Engineer: The target is peroxiredoxin OsmC, with this sequence: MIKRTAKAVWQGDLKQGSGSLELGSGAFQGKYSFTSRFEDGVGTNPEELIGAAHAGCFSMALSLELSKAGYTVDEIQTEAIVSLGKDGDGFSIPEIKLVSKARVKDITMDEFIKYASGAKENCPVSKALAGVKIYLEAHLIK

The starting minibinder is: SINELIVVFSQLIDNPDEDEPYFEKYVKKYKNSPKYKEDMLETKEYFESRVKEYEEEDKELSEKYKKIVEAVEKFMN

Structure prediction before any mutation:
Amino acid sequence: MIKRTAKAVWQGDLKQGSGSLELGSGAFQGKYSFTSRFEDGVGTNPEELIGAAHAGCFSMALSLELSKAGYTVDEIQTEAIVSLGKDGDGFSIPEIKLVSKARVKDITMDEFIKYASGAKENCPVSKALAGVKIYLEAHLIK
Amino acid sequence: SINELIVVFSQLIDNPDEDEPYFEKYVKKYKNSPKYKEDMLETKEYFESRVKEYEEEDKELSEKYKKIVEAVEKFMN
């Protein structure tokens, strides 16, 4: 079993306080706050971090599906649009839109649809987010 | 599935001159599904949300998604 770590430190109350986070690899660290999550403040937020993980995982899963089938993958670009919305007295993440563009040699649309759908289903981040409605908008580009 | 429908209809972003015969080729396999109406409605709602996301930011792209909404509506009637 592979284990990855991340740490966050929060100081103060929700609206006046501030936070920092660090990925266990040291690849990224950053600050976050009430304003970077709910308004236009500088910093990261939990939703875009989920989006980065999902976009990255989907891109890797799609590359694997296509290459295992014998296709040459030139490039995959994936954006994740993560929604944060009111849910009772609090908030939830009701949906994520994965918008992906793939340049793949000699693939038919039928095959592309099959492998893109499979990548969305097989992506471990998609499986971890089973309570979230996940939309896939995949484009086969020249 | 809903994701297959979204992928099929999203091709209009890159091929704006495609119309009903093109999409009928791909959606035909779903027309007799008991979830067909539900999935097509959800597909329309998905693309309507994409129209909104670009409405102020990129009107040209918003119009491309609006054409997709119109295409989906043709298969719903």
């Amino acid at each position: 079993m592979i284990k990855r770590t991340a740490k966050a430190v929060w100081q103060g109350d929700l609206k006046q306080g501030s936070g920092s986070l660090e990925l266990g690899s040291g690849a990224f660290q950053g600050k976050y706050s009430f304003t970077s999550r709910f308004e236009d403040g500088v910093g990261t937020n939990p939703e875009e971090l989920i989006g980065a993980a999902h976009a990255g995982c989907f891109s890797m899963a799609l590359s694997l599906e296509l290459s295992k089938a014998g296709y040459t993958v030139d490039e995959i670009q994936t954006e994740a649009i993560v929604s944060l919305g009111k849910d009772g007295d609090g908030f939830s993440i009701p949906e994520i839109k994965l918008v992906s563009k793939a340049r793949v040699k000699d693939i038919t649309m039928d095959e592309f649809i099959k492998y893109a759908s499979g990548a969305k289903e097989n992506c471990p981040v998609s499986k971890a987010l089973a309570g979230v409605k996940i939309y896939l908008e995949a484009h086969l580009i020249k | 599935s809903i994701n297959e429908l979204i992928v099929v209809f999203s091709q209009l972003i890159d091929n704006p001159d495609e119309d009903e015969p093109y999409f009928e080729k791909y959606v035909k396999k779903y027309k007799n599904s008991p979830k067909y109406k539900e999935d097509m409605l959800e597909t329309k709602e998905y693309f309507e949300s994409r129209v909104k996301e670009y409405e102020e930011e990129d009107k040209e792209l918003s119009e491309k998604y609006k054409k997709i909404v119109e295409a989906v509506e043709k298969f719903m009637n």

Analyst: Every structure and every effect on binding here is a computer model's judgment of the interface, not a measurement.

Engineer: The first step is N3L. The binder's Asn3, in helix 1, packs against the target's Leu136 and hydrogen-bonds to its backbone. What does leucine do?

Analyst: Predicted binding is sharply reduced, and the variant cannot be placed reliably on the target. Leucine's side chain cannot hydrogen-bond, so this position probably needs a polar group. The starting design remains the parent sequence.

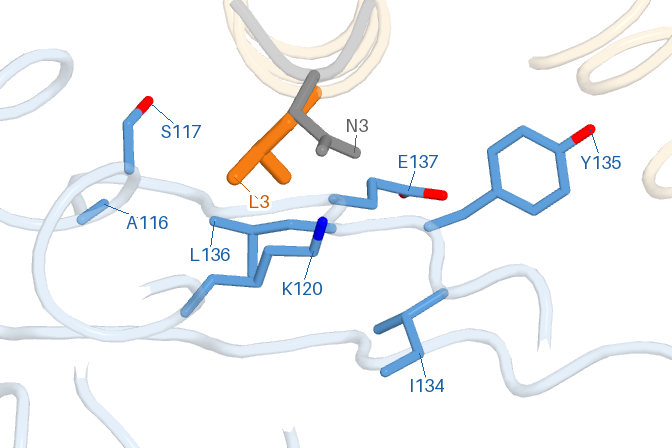
N3L, overlaid on the earlier design's pose near the target's Lys120 and Leu136, with the old side chain gray, the new one orange and target residues blue. Only one of the repeated predictions is pictured each time, with dashes for its possible hydrogen bonds; the description keeps to bonds found in a majority of the models.

Engineer: What about V7I? Val7, also in helix 1, rests against the target's Ile113, Leu136 and Ala138.

Analyst: That is expected to help, and V7I enters the parent sequence. Isoleucine touches the same residues, and its extra carbon likely fills this hydrophobic patch between a target helix and strand more snugly.

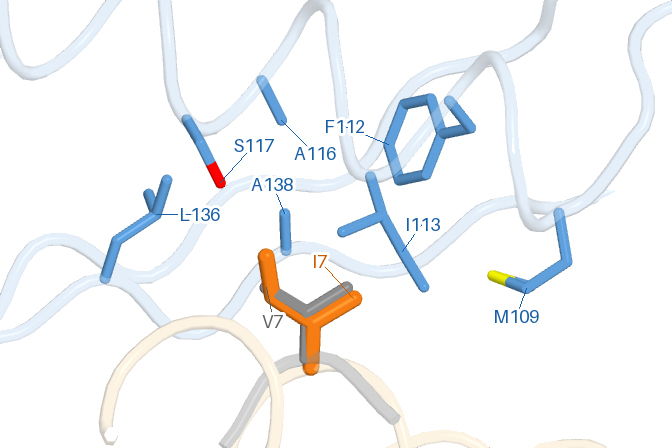
V7I beside the target's Ile113, Leu136 and Ala138.

Engineer: Next is R50K in helix 3. Arg50 lies against the target's Lys97 and forms a salt bridge with its Glu137.

Analyst: Predicted binding is reduced, so arginine stays. Lysine only grazes the target's Ile81, Lys97, Val99 and Glu137. The charge is the same, which suggests that arginine's reach and broad guanidinium group matter.

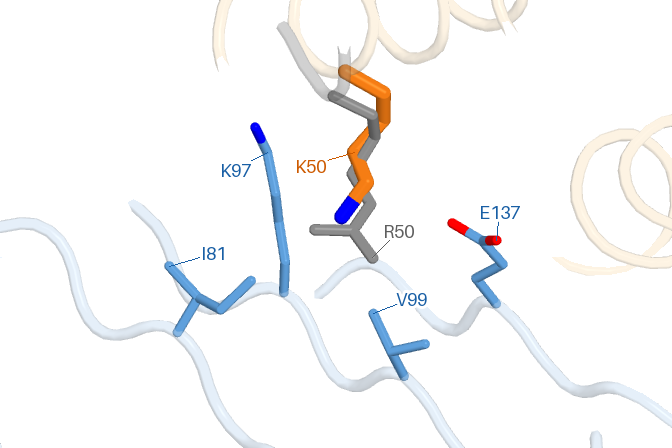
R50K with the target's Ile81, Lys97, Val99 and Glu137.

Engineer: And N3F+Q11Y+I13S, all in helix 1? Asn3 bonds to the target's Leu136 backbone, Gln11 touches its Met109 and bonds to its Ala138 backbone, and Ile13 leans on its His139.

Analyst: The combination is expected to hurt badly and is dropped. Phe3 meets the target's Lys120 and Tyr11 still touches Met109, but both backbone hydrogen bonds vanish, and Ser13 has no lasting contact. Those losses are plausible causes, though no single substitution can be blamed.

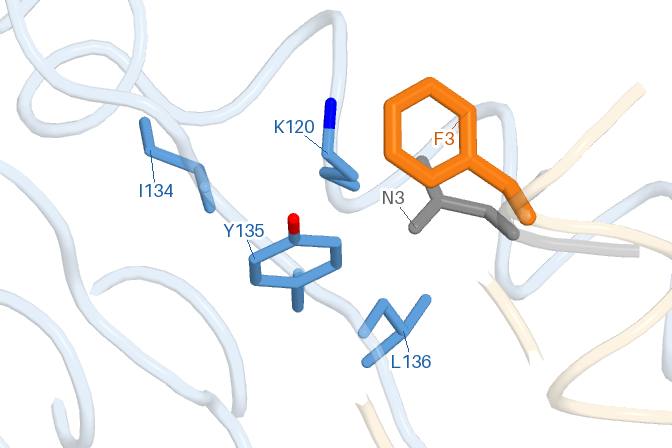
N3F near the target's Lys120 and Leu136.

Engineer: How does D14H fare? Asp14, at the end of helix 1, only brushes the target's His139 and Ile141.

Analyst: It lowers predicted binding, and Asp14 is retained. Histidine packs on both residues and hydrogen-bonds to His139, so the contacts do not explain the decline.

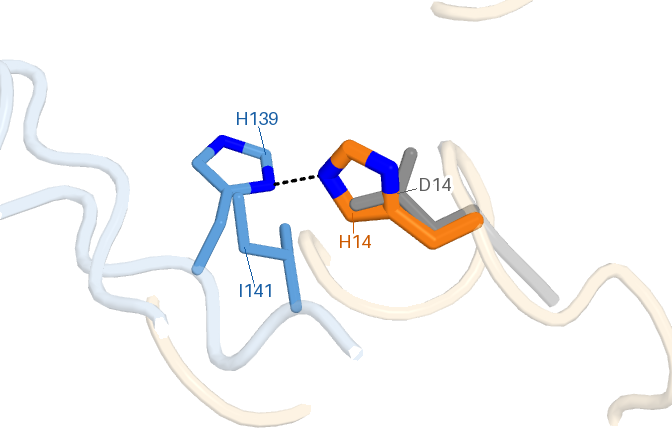
D14H beside the target's His139 and Ile141.

Engineer: E4K reverses a charge in helix 1, where Glu4 touches the target's Ile113. Does that matter?

Analyst: Predicted binding is essentially unchanged, as is the parent sequence. Lysine touches Ile113 too, and the binder's Tyr22 picks up packing on Met109 and Ile113. The contact at position 4 probably uses the side chain's carbon stem, whichever charge it carries.

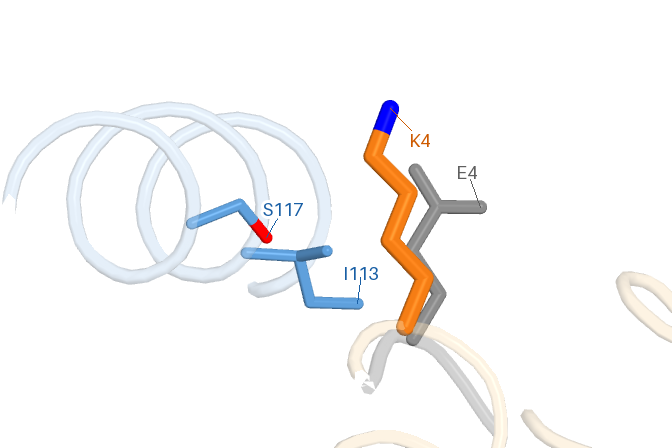
E4K near the target's Ile113 and Ser117.

Engineer: Then comes N3D, replacing the asparagine that bonds to the target's Leu136 backbone.

Analyst: There is little change in predicted binding, so Asn3 stays. Aspartate keeps that bond and forms a salt bridge with the target's Lys120, but sits near its negative Glu121. Attraction and repulsion may cancel. The contrast with leucine supports a need for polarity here.

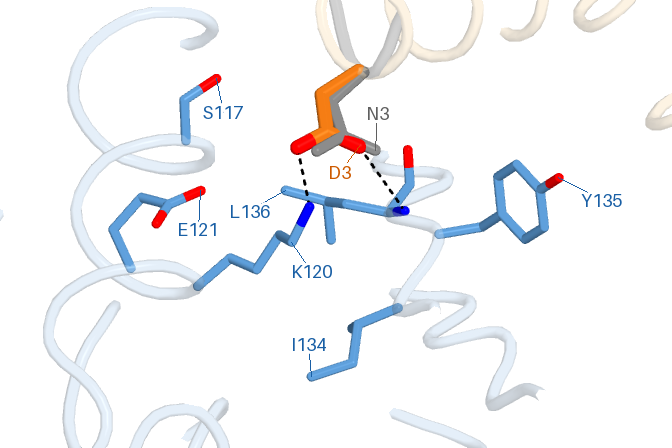
N3D among the target's Lys120, Glu121 and Leu136.

Engineer: What about E42F+F47Y+E53H in helix 3? Glu42 pairs with the target's Lys133 and bonds to and packs on its Tyr135. Phe47 hardly reaches the target's Glu137, and Glu53 pairs with its Lys97.

Analyst: Predicted binding falls steeply, with no trustworthy pose, and none is kept. Removing both acids that face target lysines could be costly, but a disturbance from Tyr47 cannot be excluded.

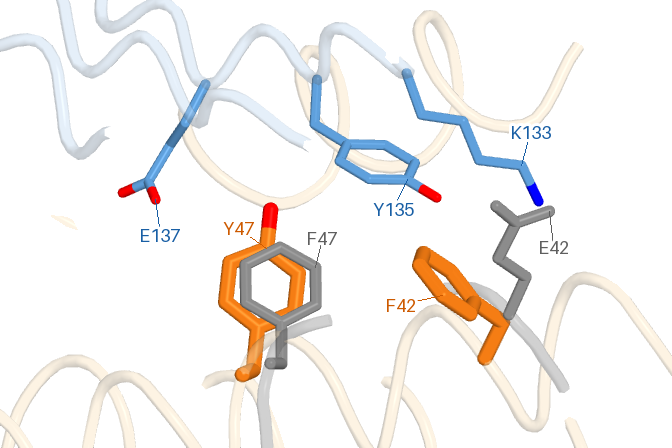
E42F and F47Y with the target's Lys133, Tyr135 and Glu137.

Engineer: The next step is I7Q+Q11R+I13V. Ile7 fills the target's patch around Ile113, Gln11 meets its Met109 and Ala138 backbone, and Ile13 touches its His139.

Analyst: This is expected to hurt, so the parent sequence stands. Gln7 bonds to the backbone of Leu136 and Ala138, and Val13 still touches His139, but Arg11 only skims Met109. The cost may lie in putting an amide on a hydrophobic patch or in losing Gln11's bond.

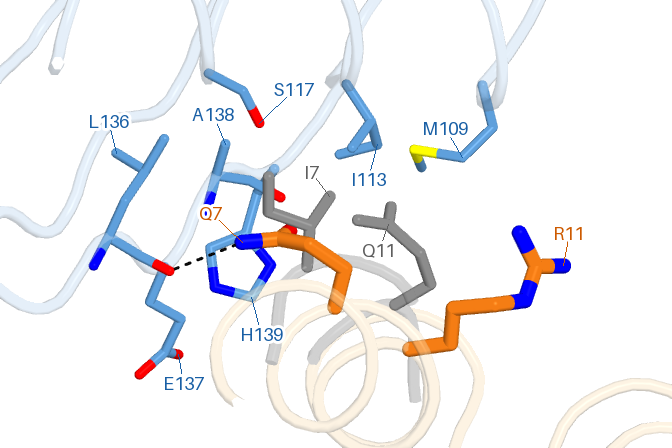
I7Q and Q11R near the target's Met109, Ile113, Leu136 and Ala138.

Engineer: And S49E? Ser49, in helix 3, hydrogen-bonds to the target's Lys97.

Analyst: Predicted binding is reduced, and serine remains. Glutamate makes a salt bridge with Lys97 but also approaches the target's Glu95, whose repulsion probably outweighs the new pairing.

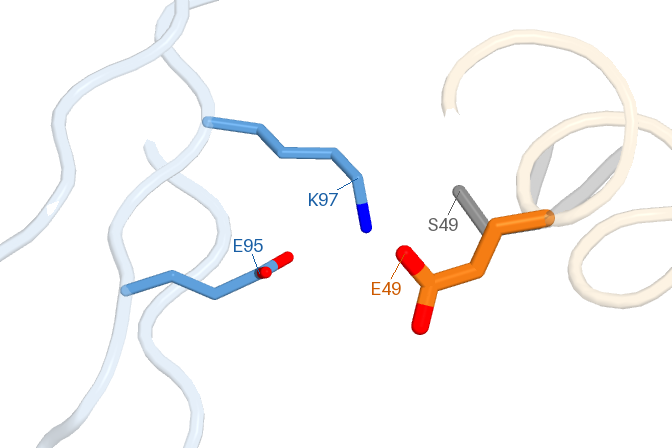
S49E with the target's Glu95 and Lys97.

Engineer: Consider E4I+Y22H+Y65Q. Glu4 touches the target's Ile113, Tyr22 in helix 2 grazes its Met109, and Tyr65 in helix 4 packs on and bonds to its Glu137.

Analyst: Together they are expected to hurt and are not adopted. Ile4 still touches Ile113, while neither His22 nor Gln65 holds onto the target. The binder's Asn3 and Glu42 also lose hydrogen bonds. Losing Tyr65's contact with Glu137 is a reasonable suspect, but it is not isolated.

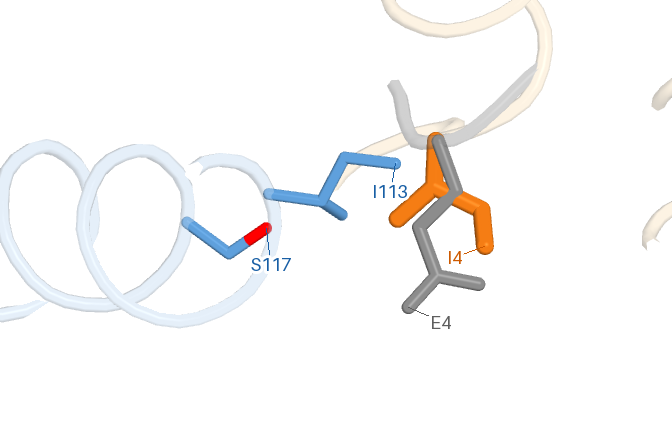
E4I near the target's Ile113 and Ser117.

Engineer: What happens with I6H+I13T+E53I? Ile6, in helix 1, lies on the target's Tyr135 and Glu137, Ile13 lies on its His139, and Glu53 pairs with its Lys97.

Analyst: Predicted binding is greatly reduced, and the parent sequence holds. His6 keeps only Tyr135, while Thr13 and Ile53 make no stable contact. The binder's Glu42 also loses its polar links. The damage likely reflects a looser fit of both helices 1 and 3 on the target's strands.

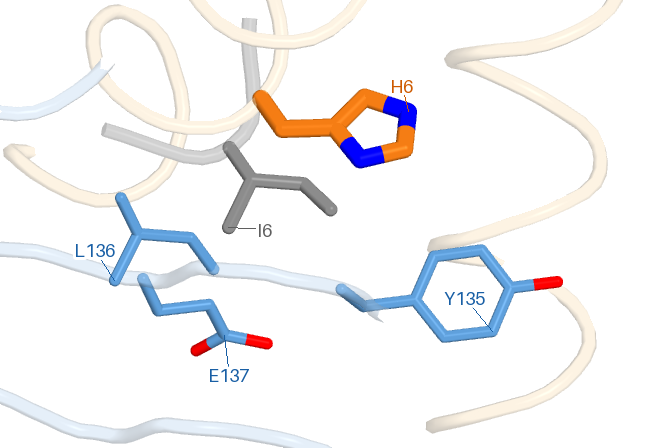
I6H against the target's Tyr135, Leu136 and Glu137.

Engineer: Now S10F. Ser10, in helix 1, sits against the target's Glu137 and makes a backbone hydrogen bond with its His139.

Analyst: It is expected to hurt severely, so serine stays. The ring touches the target's Val99, Glu137, Ala138 and His139, but the binder's Ile7 leaves Ile113, and Asn3 and Glu42 lose hydrogen bonds. A bulky residue here probably wedges the helix out of position.

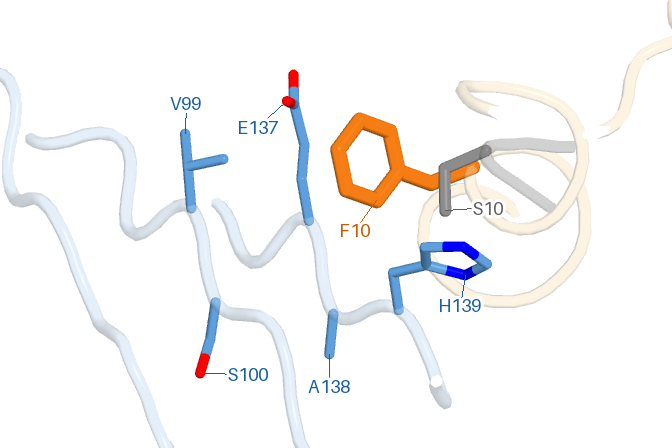
S10F among the target's Val99, Glu137, Ala138 and His139.

Engineer: What of Q11N+E18L+K64G? Gln11 touches the target's Met109 and bonds to its Ala138 backbone. Glu18, in a loop, and Lys64, in helix 4, have no consistent target contact.

Analyst: Predicted binding is improved, and all three join the parent sequence. Asn11 packs on Met109 and His139 and bonds to the backbone of both Ala138 and Leu140. The binder's Ile7 gains the target's Ala116, and Asn3 switches from Leu136 to Lys120. Leu18 and Gly64 stay off the target. Helix 1 may be seated better, but the credit belongs to the set.

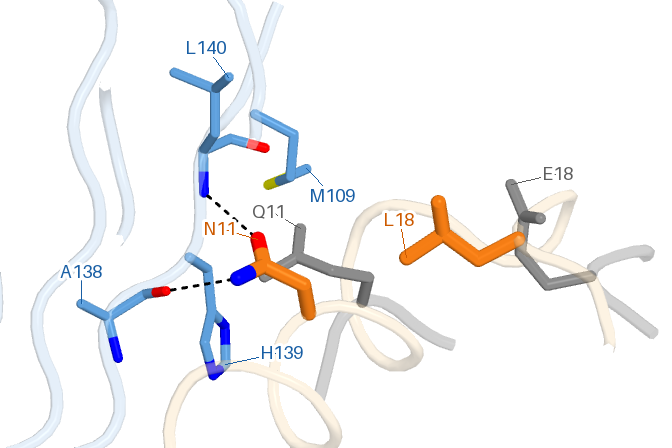
Q11N and E18L, with the target's Met109, Ala138, His139 and Leu140.

Engineer: Next is N11F, replacing the asparagine that bonds to the target's Ala138 and Leu140 backbone.

Analyst: Predicted binding drops, and Asn11 is kept. Phenylalanine packs on the target's Met109, Phe112 and Leu140 but cannot make those bonds, and the binder's Ile7 loses Ala116 and Ser117. Hydrophobic contact apparently does not replace an amide against this strand's backbone.

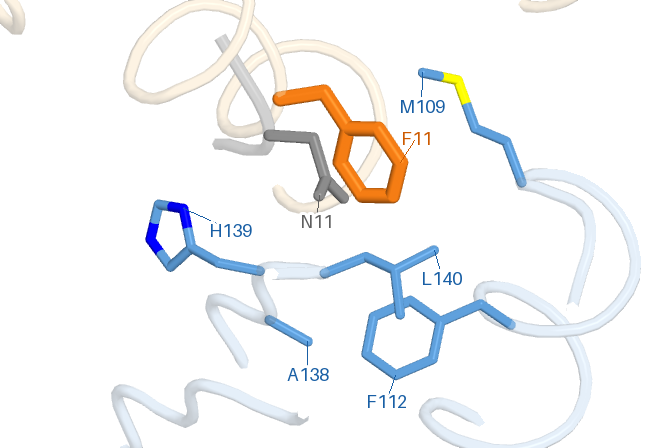
N11F beside the target's Met109, Phe112 and Leu140.

Engineer: And N11Q, which puts glutamine back in place of that backbone-bonding asparagine?

Analyst: Predicted binding is about unchanged, so the parent sequence keeps Asn11. Glutamine touches the target's Met109 and also bonds to the Ala138 and Leu140 backbone. Either amide seems to serve, so Q11N alone probably does not account for the earlier gain. E18L or K64G may contribute, though the contacts do not show how.

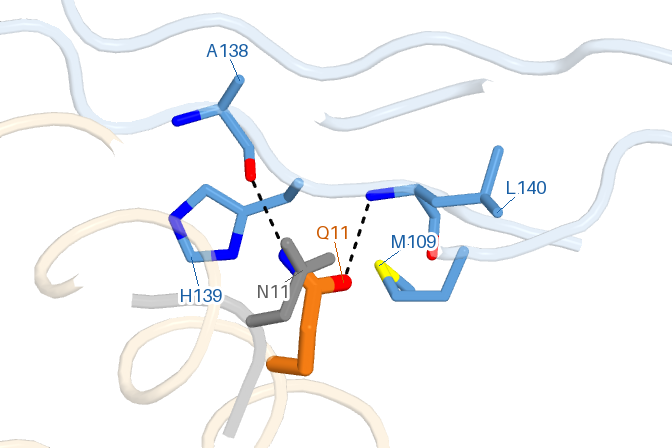
N11Q with the target's Met109, Ala138 and Leu140.

Engineer: How about N3D+D14H+N32K? Asn3 now bonds to the target's Lys120. Asp14 now pairs with its Lys101, bonds to its His139 and packs on His139 and Ile141. Asn32, in a loop, has no regular contact.

Analyst: The set leaves predicted binding much as it was and is not carried forward. Asp3 pairs with Lys120 and bonds to the Leu136 backbone, again near the target's Glu121. His14 keeps the packing but loses the polar links, and Lys32 stays clear. Gains and losses may offset each other.

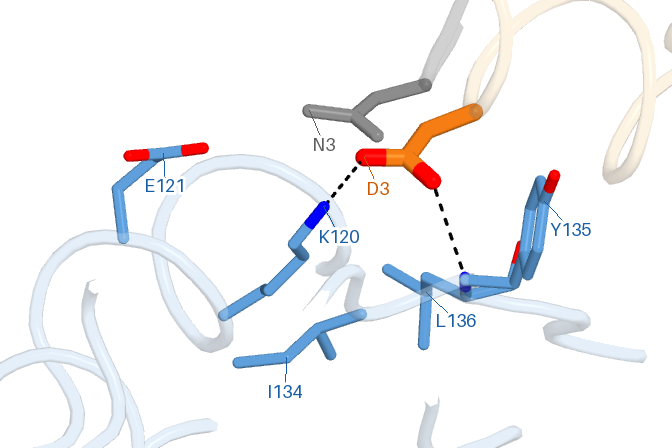
N3D near the target's Lys120, Glu121 and Leu136.

Engineer: What does Y46R do? Tyr46, in helix 3, lies across the target's Lys97, Tyr135 and Glu137, and hydrogen-bonds to Glu137.

Analyst: A large reduction in binding is predicted, and tyrosine stays. Arginine pairs with the target's Glu95 and bonds to and packs on Tyr135, but gives up Lys97 and Glu137. The binder's Arg50 also ends up near the like-charged Lys97. Tyrosine probably suits this spot because it covers the strands and bonds to Glu137 without adding positive charge.

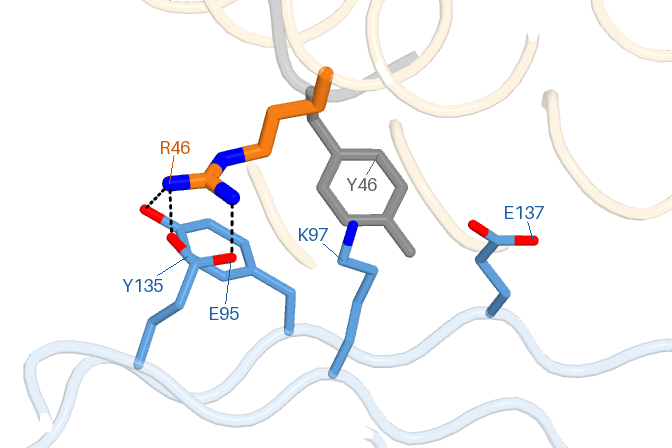
Y46R among the target's Glu95, Lys97, Tyr135 and Glu137.

Engineer: And E42W? Glu42 forms a salt bridge with the target's Lys133 and a hydrogen bond with its Tyr135.

Analyst: Predicted binding is roughly unchanged, so Glu42 remains. Tryptophan loses both links and packs on Tyr135 instead, which may compensate. The salt bridge therefore looks dispensable.

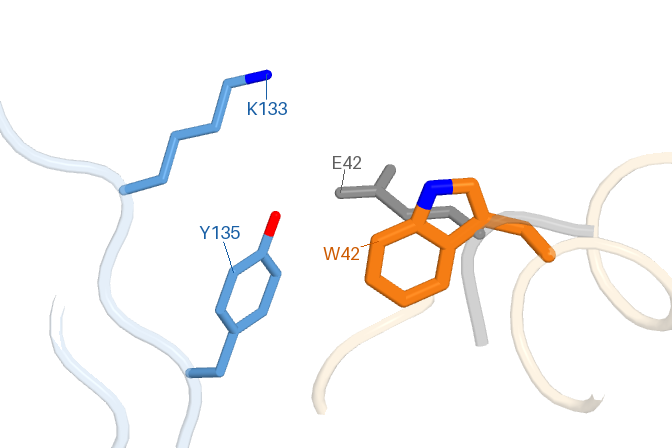
E42W beside the target's Lys133 and Tyr135.

Engineer: Which design comes out best overall?

Analyst: The one carrying V7I+Q11N+E18L+K64G, which has a confidently modelled interface and improved predicted binding over the start. Its sequence is: SINELIIVFSNLIDNPDLDEPYFEKYVKKYKNSPKYKEDMLETKEYFESRVKEYEEEDKELSEGYKKIVEAVEKFMN

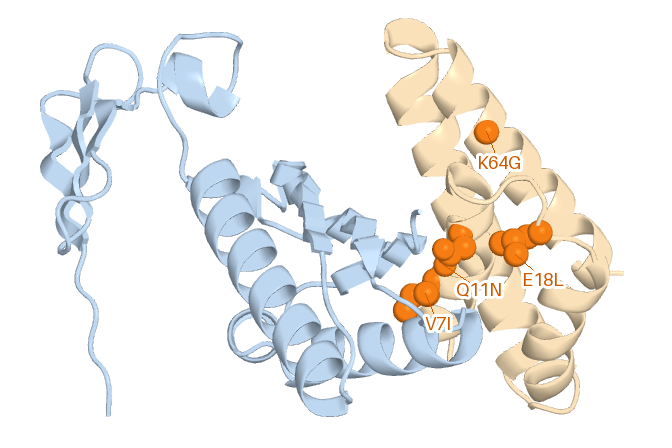
The final complex, with the target pale blue, the binder pale orange and the side chains that differ from the start as orange spheres.

Engineer: So what does this target want from a binder?

Analyst: The predictions favor helix 1 lying along the target's strand from Tyr135 to Leu140. Binder position 7 prefers isoleucine against the hydrophobic patch at Ile113 and Leu136. Position 10 does better with a small serine, position 11 with an amide that bonds to the target's backbone, and position 3 with asparagine or aspartate.

On helix 3, they favor Tyr46 and Arg50 around the target's Glu137 and Lys97, with a neutral serine at 49. The binder's Ile6, Ile13, Glu53 and Tyr65 look worth keeping, although they change only in combinations. Positions 4 and 42 are more tolerant, accepting lysine and tryptophan respectively.

The predictions disfavor hydrophobic side chains at 3 and 11, bulk at 10, arginine at 46, lysine at 50, and an acid at 49 beside the target's Glu95. An added contact or salt bridge is not expected to help if it displaces the interactions around it.